# Mutating a nanobody against sulfurtransferase TusA

The target is the sulfurtransferase TusA: MQADAVLDARGLLCPMPIVKLSQKIKTMDSGQVLEVQADDKGAAVDIPAWCQKTGNIYLGSEAGSNYTSYYVKKS

The starting nanobody, numbered sequentially along its chain: QLQLVESGGGLVQAGGSMRLSCAASRNISDDMVGWHRQAPGKQRELVAKILLDGIYYADSVKGRFTISRDNTKNTVYLQMNSLKVEDTAVYYCAAFDLDILRFYWGQGTQVTVSS

Modelled complex:
Amino acid sequence: MQADAVLDARGLLCPMPIVKLSQKIKTMDSGQVLEVQADDKGAAVDIPAWCQKTGNIYLGSEAGSNYTSYYVKKS
Amino acid sequence: QLQLVESGGGLVQAGGSMRLSCAASRNISDDMVGWHRQAPGKQRELVAKILLDGIYYADSVKGRFTISRDNTKNTVYLQMNSLKVEDTAVYYCAAFDLDILRFYWGQGTQVTVSS
Repeated sequence: MQADAVLDARGLLCPMPIVKLSQKIKTMDSGQVLEVQADDKGAAVDIPAWCQKTGNIYLGSEAGSNYTSYYVKKS
Repeated sequence: QLQLVESGGGLVQAGGSMRLSCAASRNISDDMVGWHRQAPGKQRELVAKILLDGIYYADSVKGRFTISRDNTKNTVYLQMNSLKVEDTAVYYCAAFDLDILRFYWGQGTQVTVSS
């Protein structure tokens, strides 16, 4: 999946991936896609829930061996 | 401001069950809420959390602990079953306000599991 920006949140633990996601997406334009790279096991639960709370669109994830990429579209 | 008050801790034998409660001073349905614990000489660790429909458990408690909440009472619960001596710790209720990016912590409740 292609993204307009990448946020490296690897090595960050809850709630820091969500904090960084919240901050980064404010710098983006509506309709742009952000790739969030995280290895915190809670991110798989937190990122979709954060999207639901904030009205942003969760597009899915791509699991890797060392981290997962989560794709979020700014509304 | 948000105040969190834990209750329900105490002494229990291994294999037993215990339910912790955390009462919040305001509605927390939109916050990331959960339980952390700290055993003597160890770092505080996340046990379980809820954010909207998402629930997370630490591997060490999966299948034994259940987090839930009652939004009409602004209360979060931790049902702990099949307790082990290694579950002995002070348990803290925590909430993270996603709008202002701030943690709130309760004072903690002691859970002691004896063999």

The structures and changes in binding described here are all predictions, not measurements.

## Gly54→Tyr/Phe103→Trp

Gly54 in the binder's CDR2 only grazes target Val45, while Phe103 in CDR3 rests on target Pro15. Enlarging both gives a predicted gain and a new baseline. Tyr54 lies against the target's helical Pro48, Ala49 and Gln52, hydrogen-bonding to the last, and Trp103 stays on Pro15. The added coverage probably helps, though either mutation could be responsible.

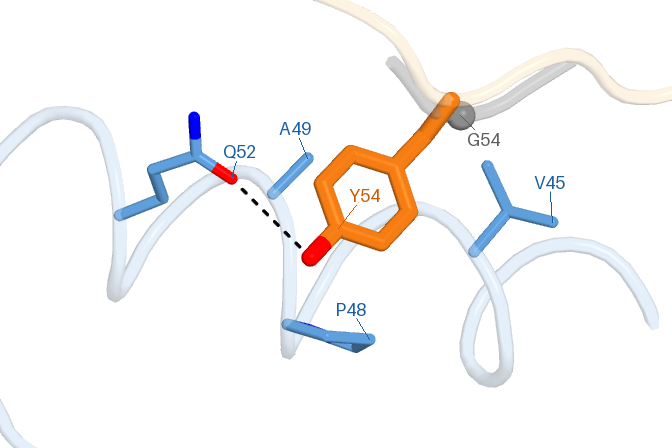
Gly54→Tyr, with the old residue gray, the new one orange, and target Val45, Pro48, Ala49 and Gln52 blue. These views use one predicted model apiece and draw its polar contacts as dashes; a bond that most other predictions lack is treated as absent in the text.

## Phe96→Val/Trp103→Ile

Both CDR3 rings touch target Pro15, and Phe96 also reaches target Val19. With branched aliphatic replacements, the variant scores below the baseline. Both new side chains still meet Pro15, but Val96 falls short of Val19, suggesting that this nonpolar patch needs broader cover.

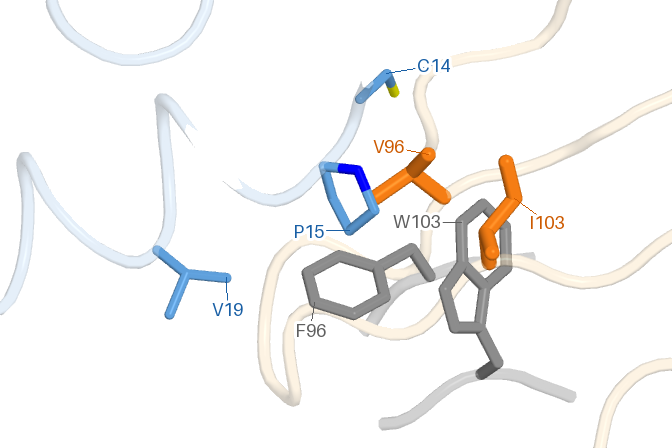
Phe96→Val/Trp103→Ile beside target Cys14, Pro15 and Val19.

## Leu52→Ile/Asp99→Arg

Leu52 in CDR2 leans on target Gln52 and Lys53, and Asp99 in CDR3 forms a salt bridge with that lysine. These mutations are predicted to impair binding. Ile52 keeps only Lys53, and Arg99 finds no lasting partner. Binder Asp30 takes over the salt bridge, apparently without making up for the lost packing or reversed charge.

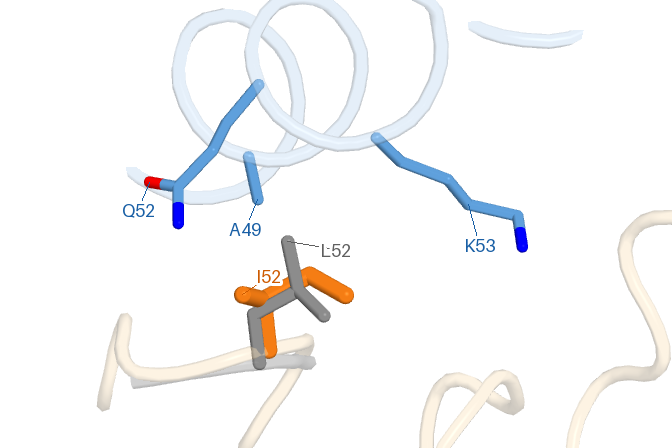
Leu52→Ile with target Ala49, Gln52 and Lys53.

## Met32→Arg/Ile55→Ala/Phe96→Tyr

Met32 in CDR1 contacts target Cys14, Ile55 in CDR2 brushes target Val45, and Phe96 covers target Pro15 and Val19. The predicted loss is large. The binder cannot be placed reliably, so contacts offer no explanation, although a charge or hydroxyl may be costly to bury in this patch.

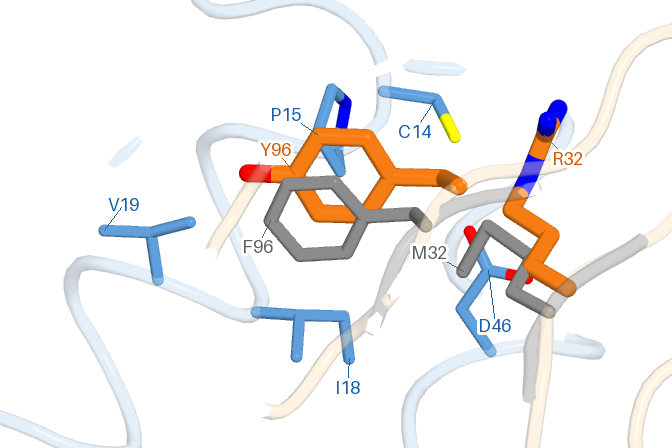
Met32→Arg/Phe96→Tyr near target Cys14, Pro15, Val19 and Asp46.

## Ile55→Phe/Phe96→Leu

Binder Ile55 hardly reaches target Val45, whereas Phe96 spans target Pro15 and Val19. This variant scores far below the baseline. Phe55 gains no real contact, Leu96 misses Val19, and binder Leu98 leaves target Ile18. Hydrophobicity alone seems insufficient at 96, though the ring at 55 may share the cost.

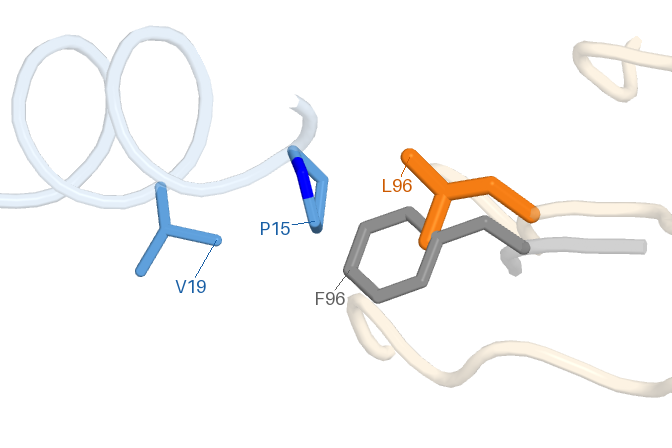
Phe96→Leu with target Pro15 and Val19.

## Leu51→Phe

Leu51 in CDR2 sits against target Ala49. With phenylalanine there, the variant is expected to be a stronger binder and becomes the baseline. The ring keeps Ala49 and extends to target Trp50 and Lys53, while binder Asp53 replaces Tyr54 as the hydrogen-bond partner of target Gln52. Fuller packing along the helix probably outweighs the loss of the Asp99 salt bridge.

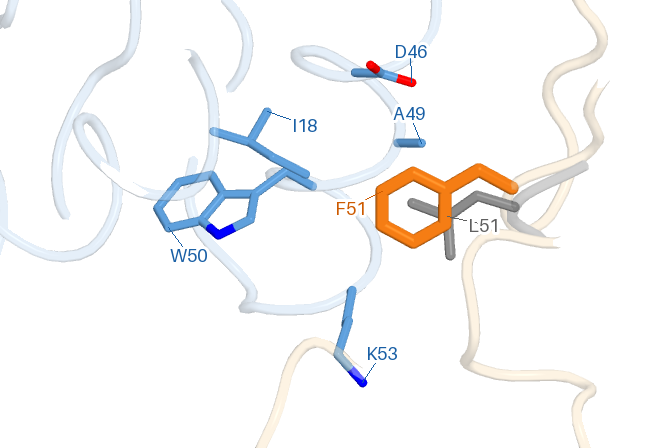
Leu51→Phe among target Ile18, Asp46, Ala49, Trp50 and Lys53.

## Met32→Gly/Tyr56→Glu

Binder Met32 now touches target Cys14 and Asp46, and Tyr56 in CDR2 lies across target Lys41, Gly42 and Val45. Replacing both is predicted to impair binding severely. Gly32 makes no steady contact, and Glu56 gives up Gly42 while forming a salt bridge with Lys41. The charge pair seems a poor exchange for the packing removed.

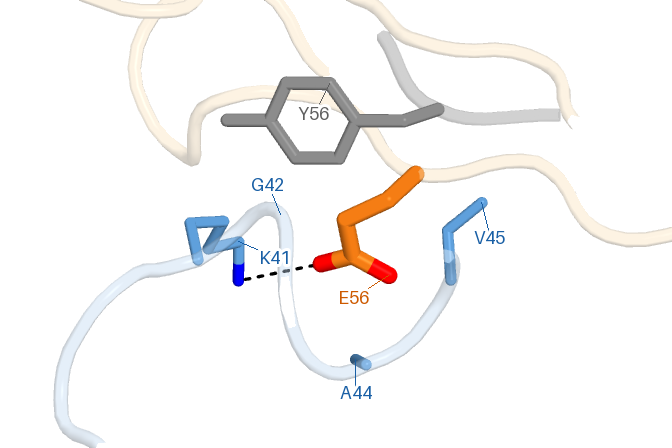
Tyr56→Glu beside target Lys41, Gly42 and Val45.

## Asp30→Thr/Met32→Leu

In CDR1, Asp30 only skims target Lys53, while Met32 meets target Cys14 and Asp46. The variant scores above the baseline and replaces it. Thr30 hydrogen-bonds to Lys53, including through backbone, Leu32 retains Cys14, and binder Lys49 settles against target Gly42. The new hydrogen bonds or leucine's more compact fit could account for the gain.

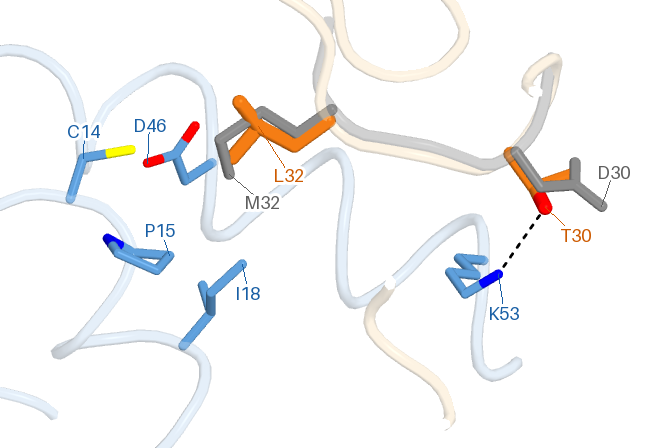
Asp30→Thr/Met32→Leu with target Cys14, Asp46 and Lys53.

## Leu32→Phe/Phe51→Tyr

Binder Leu32 contacts target Cys14, and Phe51 is now surrounded by target Ile18, Asp46, Ala49, Trp50 and Lys53. A large predicted loss follows these mutations. Phe32 spreads onto target Pro15, Ile18 and Asp46, but Tyr51 holds only Ala49 and Lys53, and binder Thr30 loses a hydrogen bond. The rings may compete for space, or the hydroxyl may resist burial.

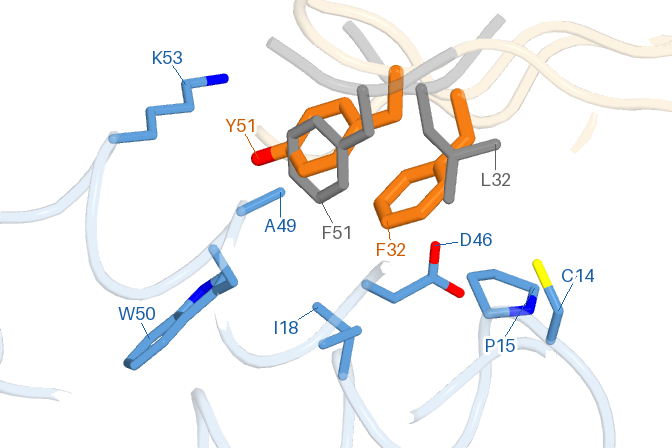
Leu32→Phe/Phe51→Tyr among target Cys14, Ile18, Asp46, Ala49 and Trp50.

## Tyr56→Ile/Leu98→Tyr

Binder Tyr56 covers target Lys41, Gly42 and Val45, and Leu98 in CDR3 touches target Ile18 and Lys53. The variant is expected to be a much weaker binder. Tyr98 reaches target Pro15, Ile18 and Trp50, but Ile56 scarcely meets the surface and binder Leu32 leaves target Cys14. Losing the flat ring at 56 and crowding at 98 are both plausible causes.

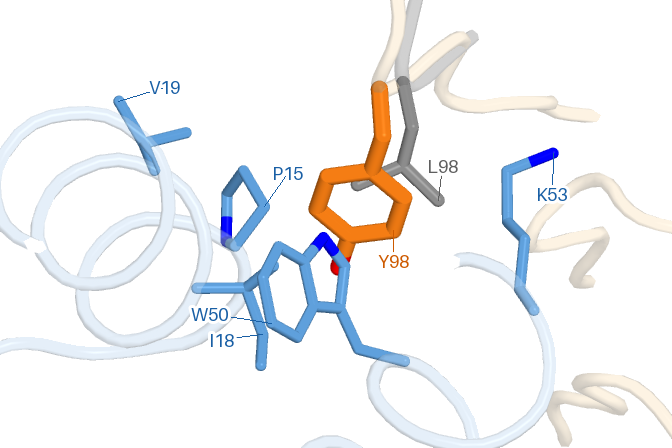
Leu98→Tyr near target Pro15, Ile18, Trp50 and Lys53.

## Leu101→Glu

Leu101 in CDR3 rests on target Val19. Glutamate leaves predicted binding about the same, and the baseline stands. Glu101 only brushes target Val19 and Gln23, so this is probably a rim position where a charge can stay solvated.

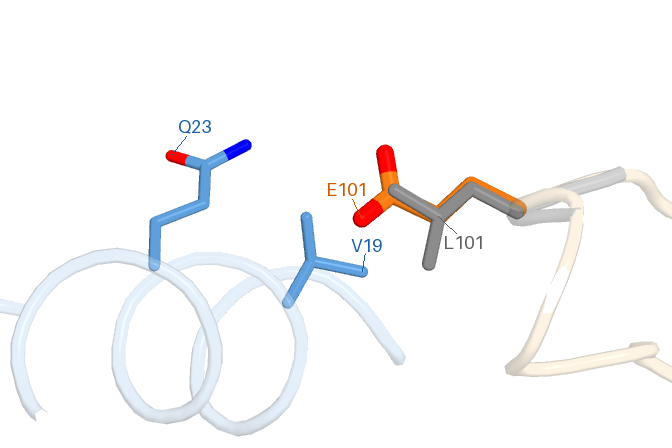
Leu101→Glu beside target Val19 and Gln23.

## Leu32→Tyr/Phe96→Asn

Binder Leu32 and Phe96 together cover target Cys14, Pro15 and Val19. The variant falls far below the baseline in predicted binding. No dependable arrangement of the complex emerges, so it is only an inference that this patch disfavors polar groups.

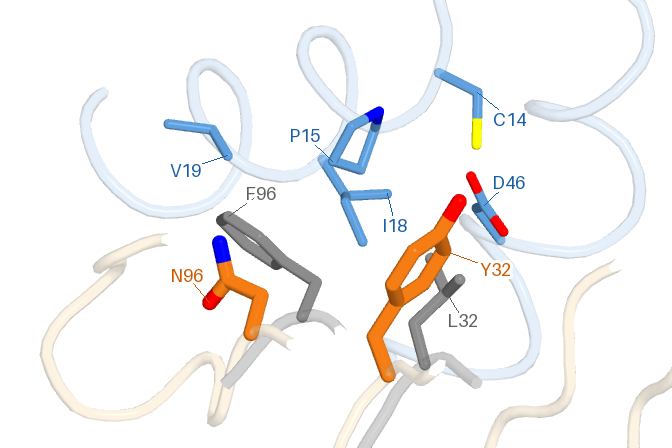
Leu32→Tyr/Phe96→Asn with target Cys14, Pro15 and Val19.

## Tyr54→Val/Ile55→Arg/Phe96→Asn

Binder Tyr54 lies on target Val45, Pro48 and Ala49, Ile55 grazes that valine, and Phe96 bridges target Pro15 and Val19. The mutations bring a large predicted loss. The docking is too uncertain to read contacts from, but removing two interface rings is a likely contributor.

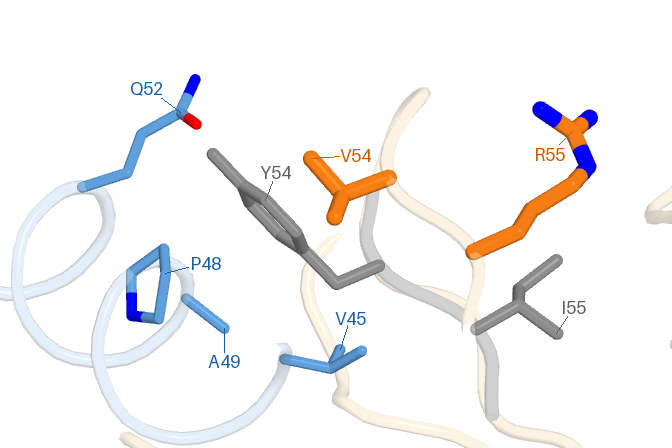
Tyr54→Val/Ile55→Arg near target Val45, Pro48, Ala49 and Gln52.

## Asp53→His/Tyr56→Met

In CDR2, Asp53 hydrogen-bonds to target Gln52, and Tyr56 spans target Lys41, Gly42 and Val45. This pair is predicted to impair binding. His53 preserves the hydrogen bond, whereas Met56 loses Val45, which tentatively points to the missing ring.

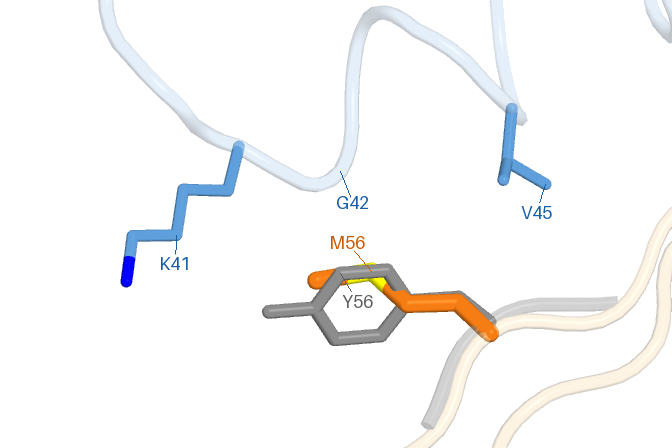
Tyr56→Met with target Lys41, Gly42 and Val45.

## Tyr57→Ala/Leu98→Val/Leu101→Glu

Tyr57 in CDR2 has no stable target contact, Leu98 touches target Ile18 and Lys53, and Leu101 meets target Val19. The result is a predicted gain, and all three mutations enter the baseline. Ala57 remains uninvolved, Val98 keeps Lys53, and Glu101 lies against Val19. Binder Asp99 recovers its salt bridge with Lys53, while Thr30 trades its backbone hydrogen bond for packing. The smaller valine may let its neighbors settle around the lysine, but its effect is not isolated.

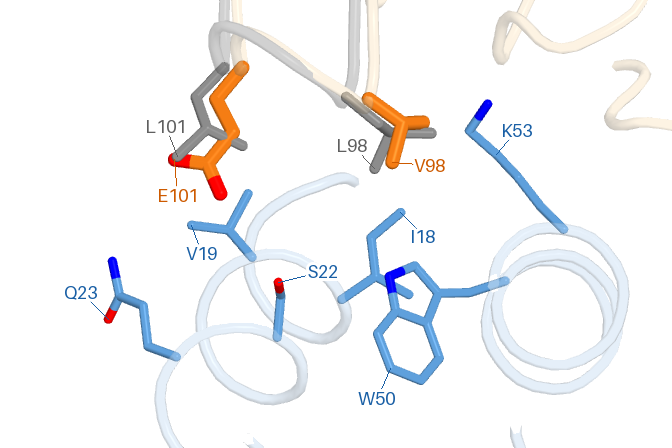
Leu98→Val/Leu101→Glu beside target Ile18, Val19, Gln23 and Lys53.

## Tyr54→Phe/Ala57→Tyr

Binder Tyr54 contacts target Val45, Pro48 and Ala49, while Ala57 has no steady partner. The variant scores about level with the baseline, which is retained. Phe54 makes the same contacts and Tyr57 adds none, suggesting that neither the hydroxyl at 54 nor the side chain at 57 matters much.

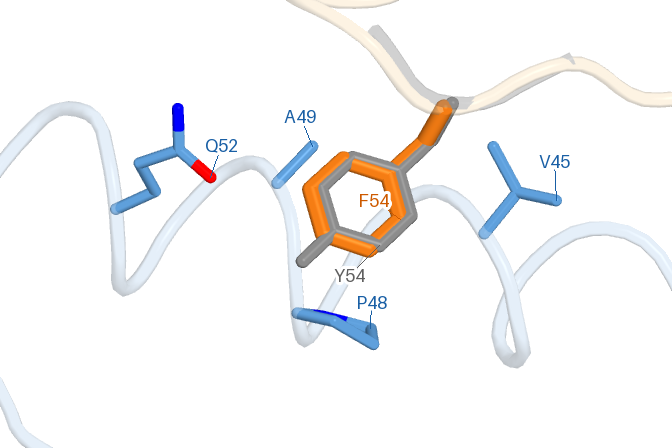
Tyr54→Phe with target Val45, Pro48, Ala49 and Gln52.

## What TusA wants from a binder

The best design carries Asp30→Thr/Met32→Leu/Leu51→Phe/Gly54→Tyr/Tyr57→Ala/Leu98→Val/Leu101→Glu/Phe103→Trp. Its interface is confidently modelled, and it is expected to be a far stronger binder than the starting nanobody.

Its sequence is: QLQLVESGGGLVQAGGSMRLSCAASRNISTDLVGWHRQAPGKQRELVAKIFLDYIYAADSVKGRFTISRDNTKNTVYLQMNSLKVEDTAVYYCAAFDVDIERWYWGQGTQVTVSS

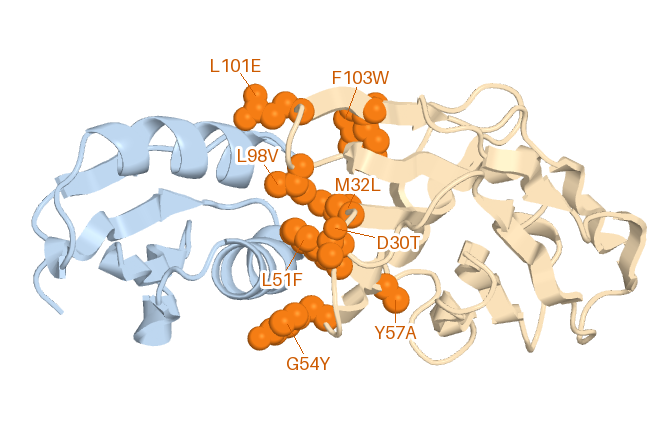
The final complex, with the target pale blue, the binder pale orange and the mutated side chains as orange spheres.

The predictions favor aromatic rings laid over the target's helices and its Cys14–Pro15 loop. Binder Phe51, against target Ala49, Trp50 and Lys53, has the clearest support because it is tested alone. The binder also has a ring at 54 over target Val45 and Pro48, Tyr56 across target Lys41 and Gly42, and Phe96 and Trp103 on Pro15, with Phe96 extending to target Val19. Modest aliphatic side chains appear to suit binder positions 32 and 98.

Polar partners complete the modelled interface: binder Thr30 and Asp99 engage target Lys53, binder Lys49 pairs with target Asp46, and framework Asp59 with target Lys41. Binder positions 57 and 101 look tolerant.

The predictions disfavor replacing Phe96 or Tyr56, putting glycine, arginine or a ring at 32, adding a hydroxyl at 51, enlarging 98 and reversing the charge at 99, although each of these cautions comes from mutations made in combination.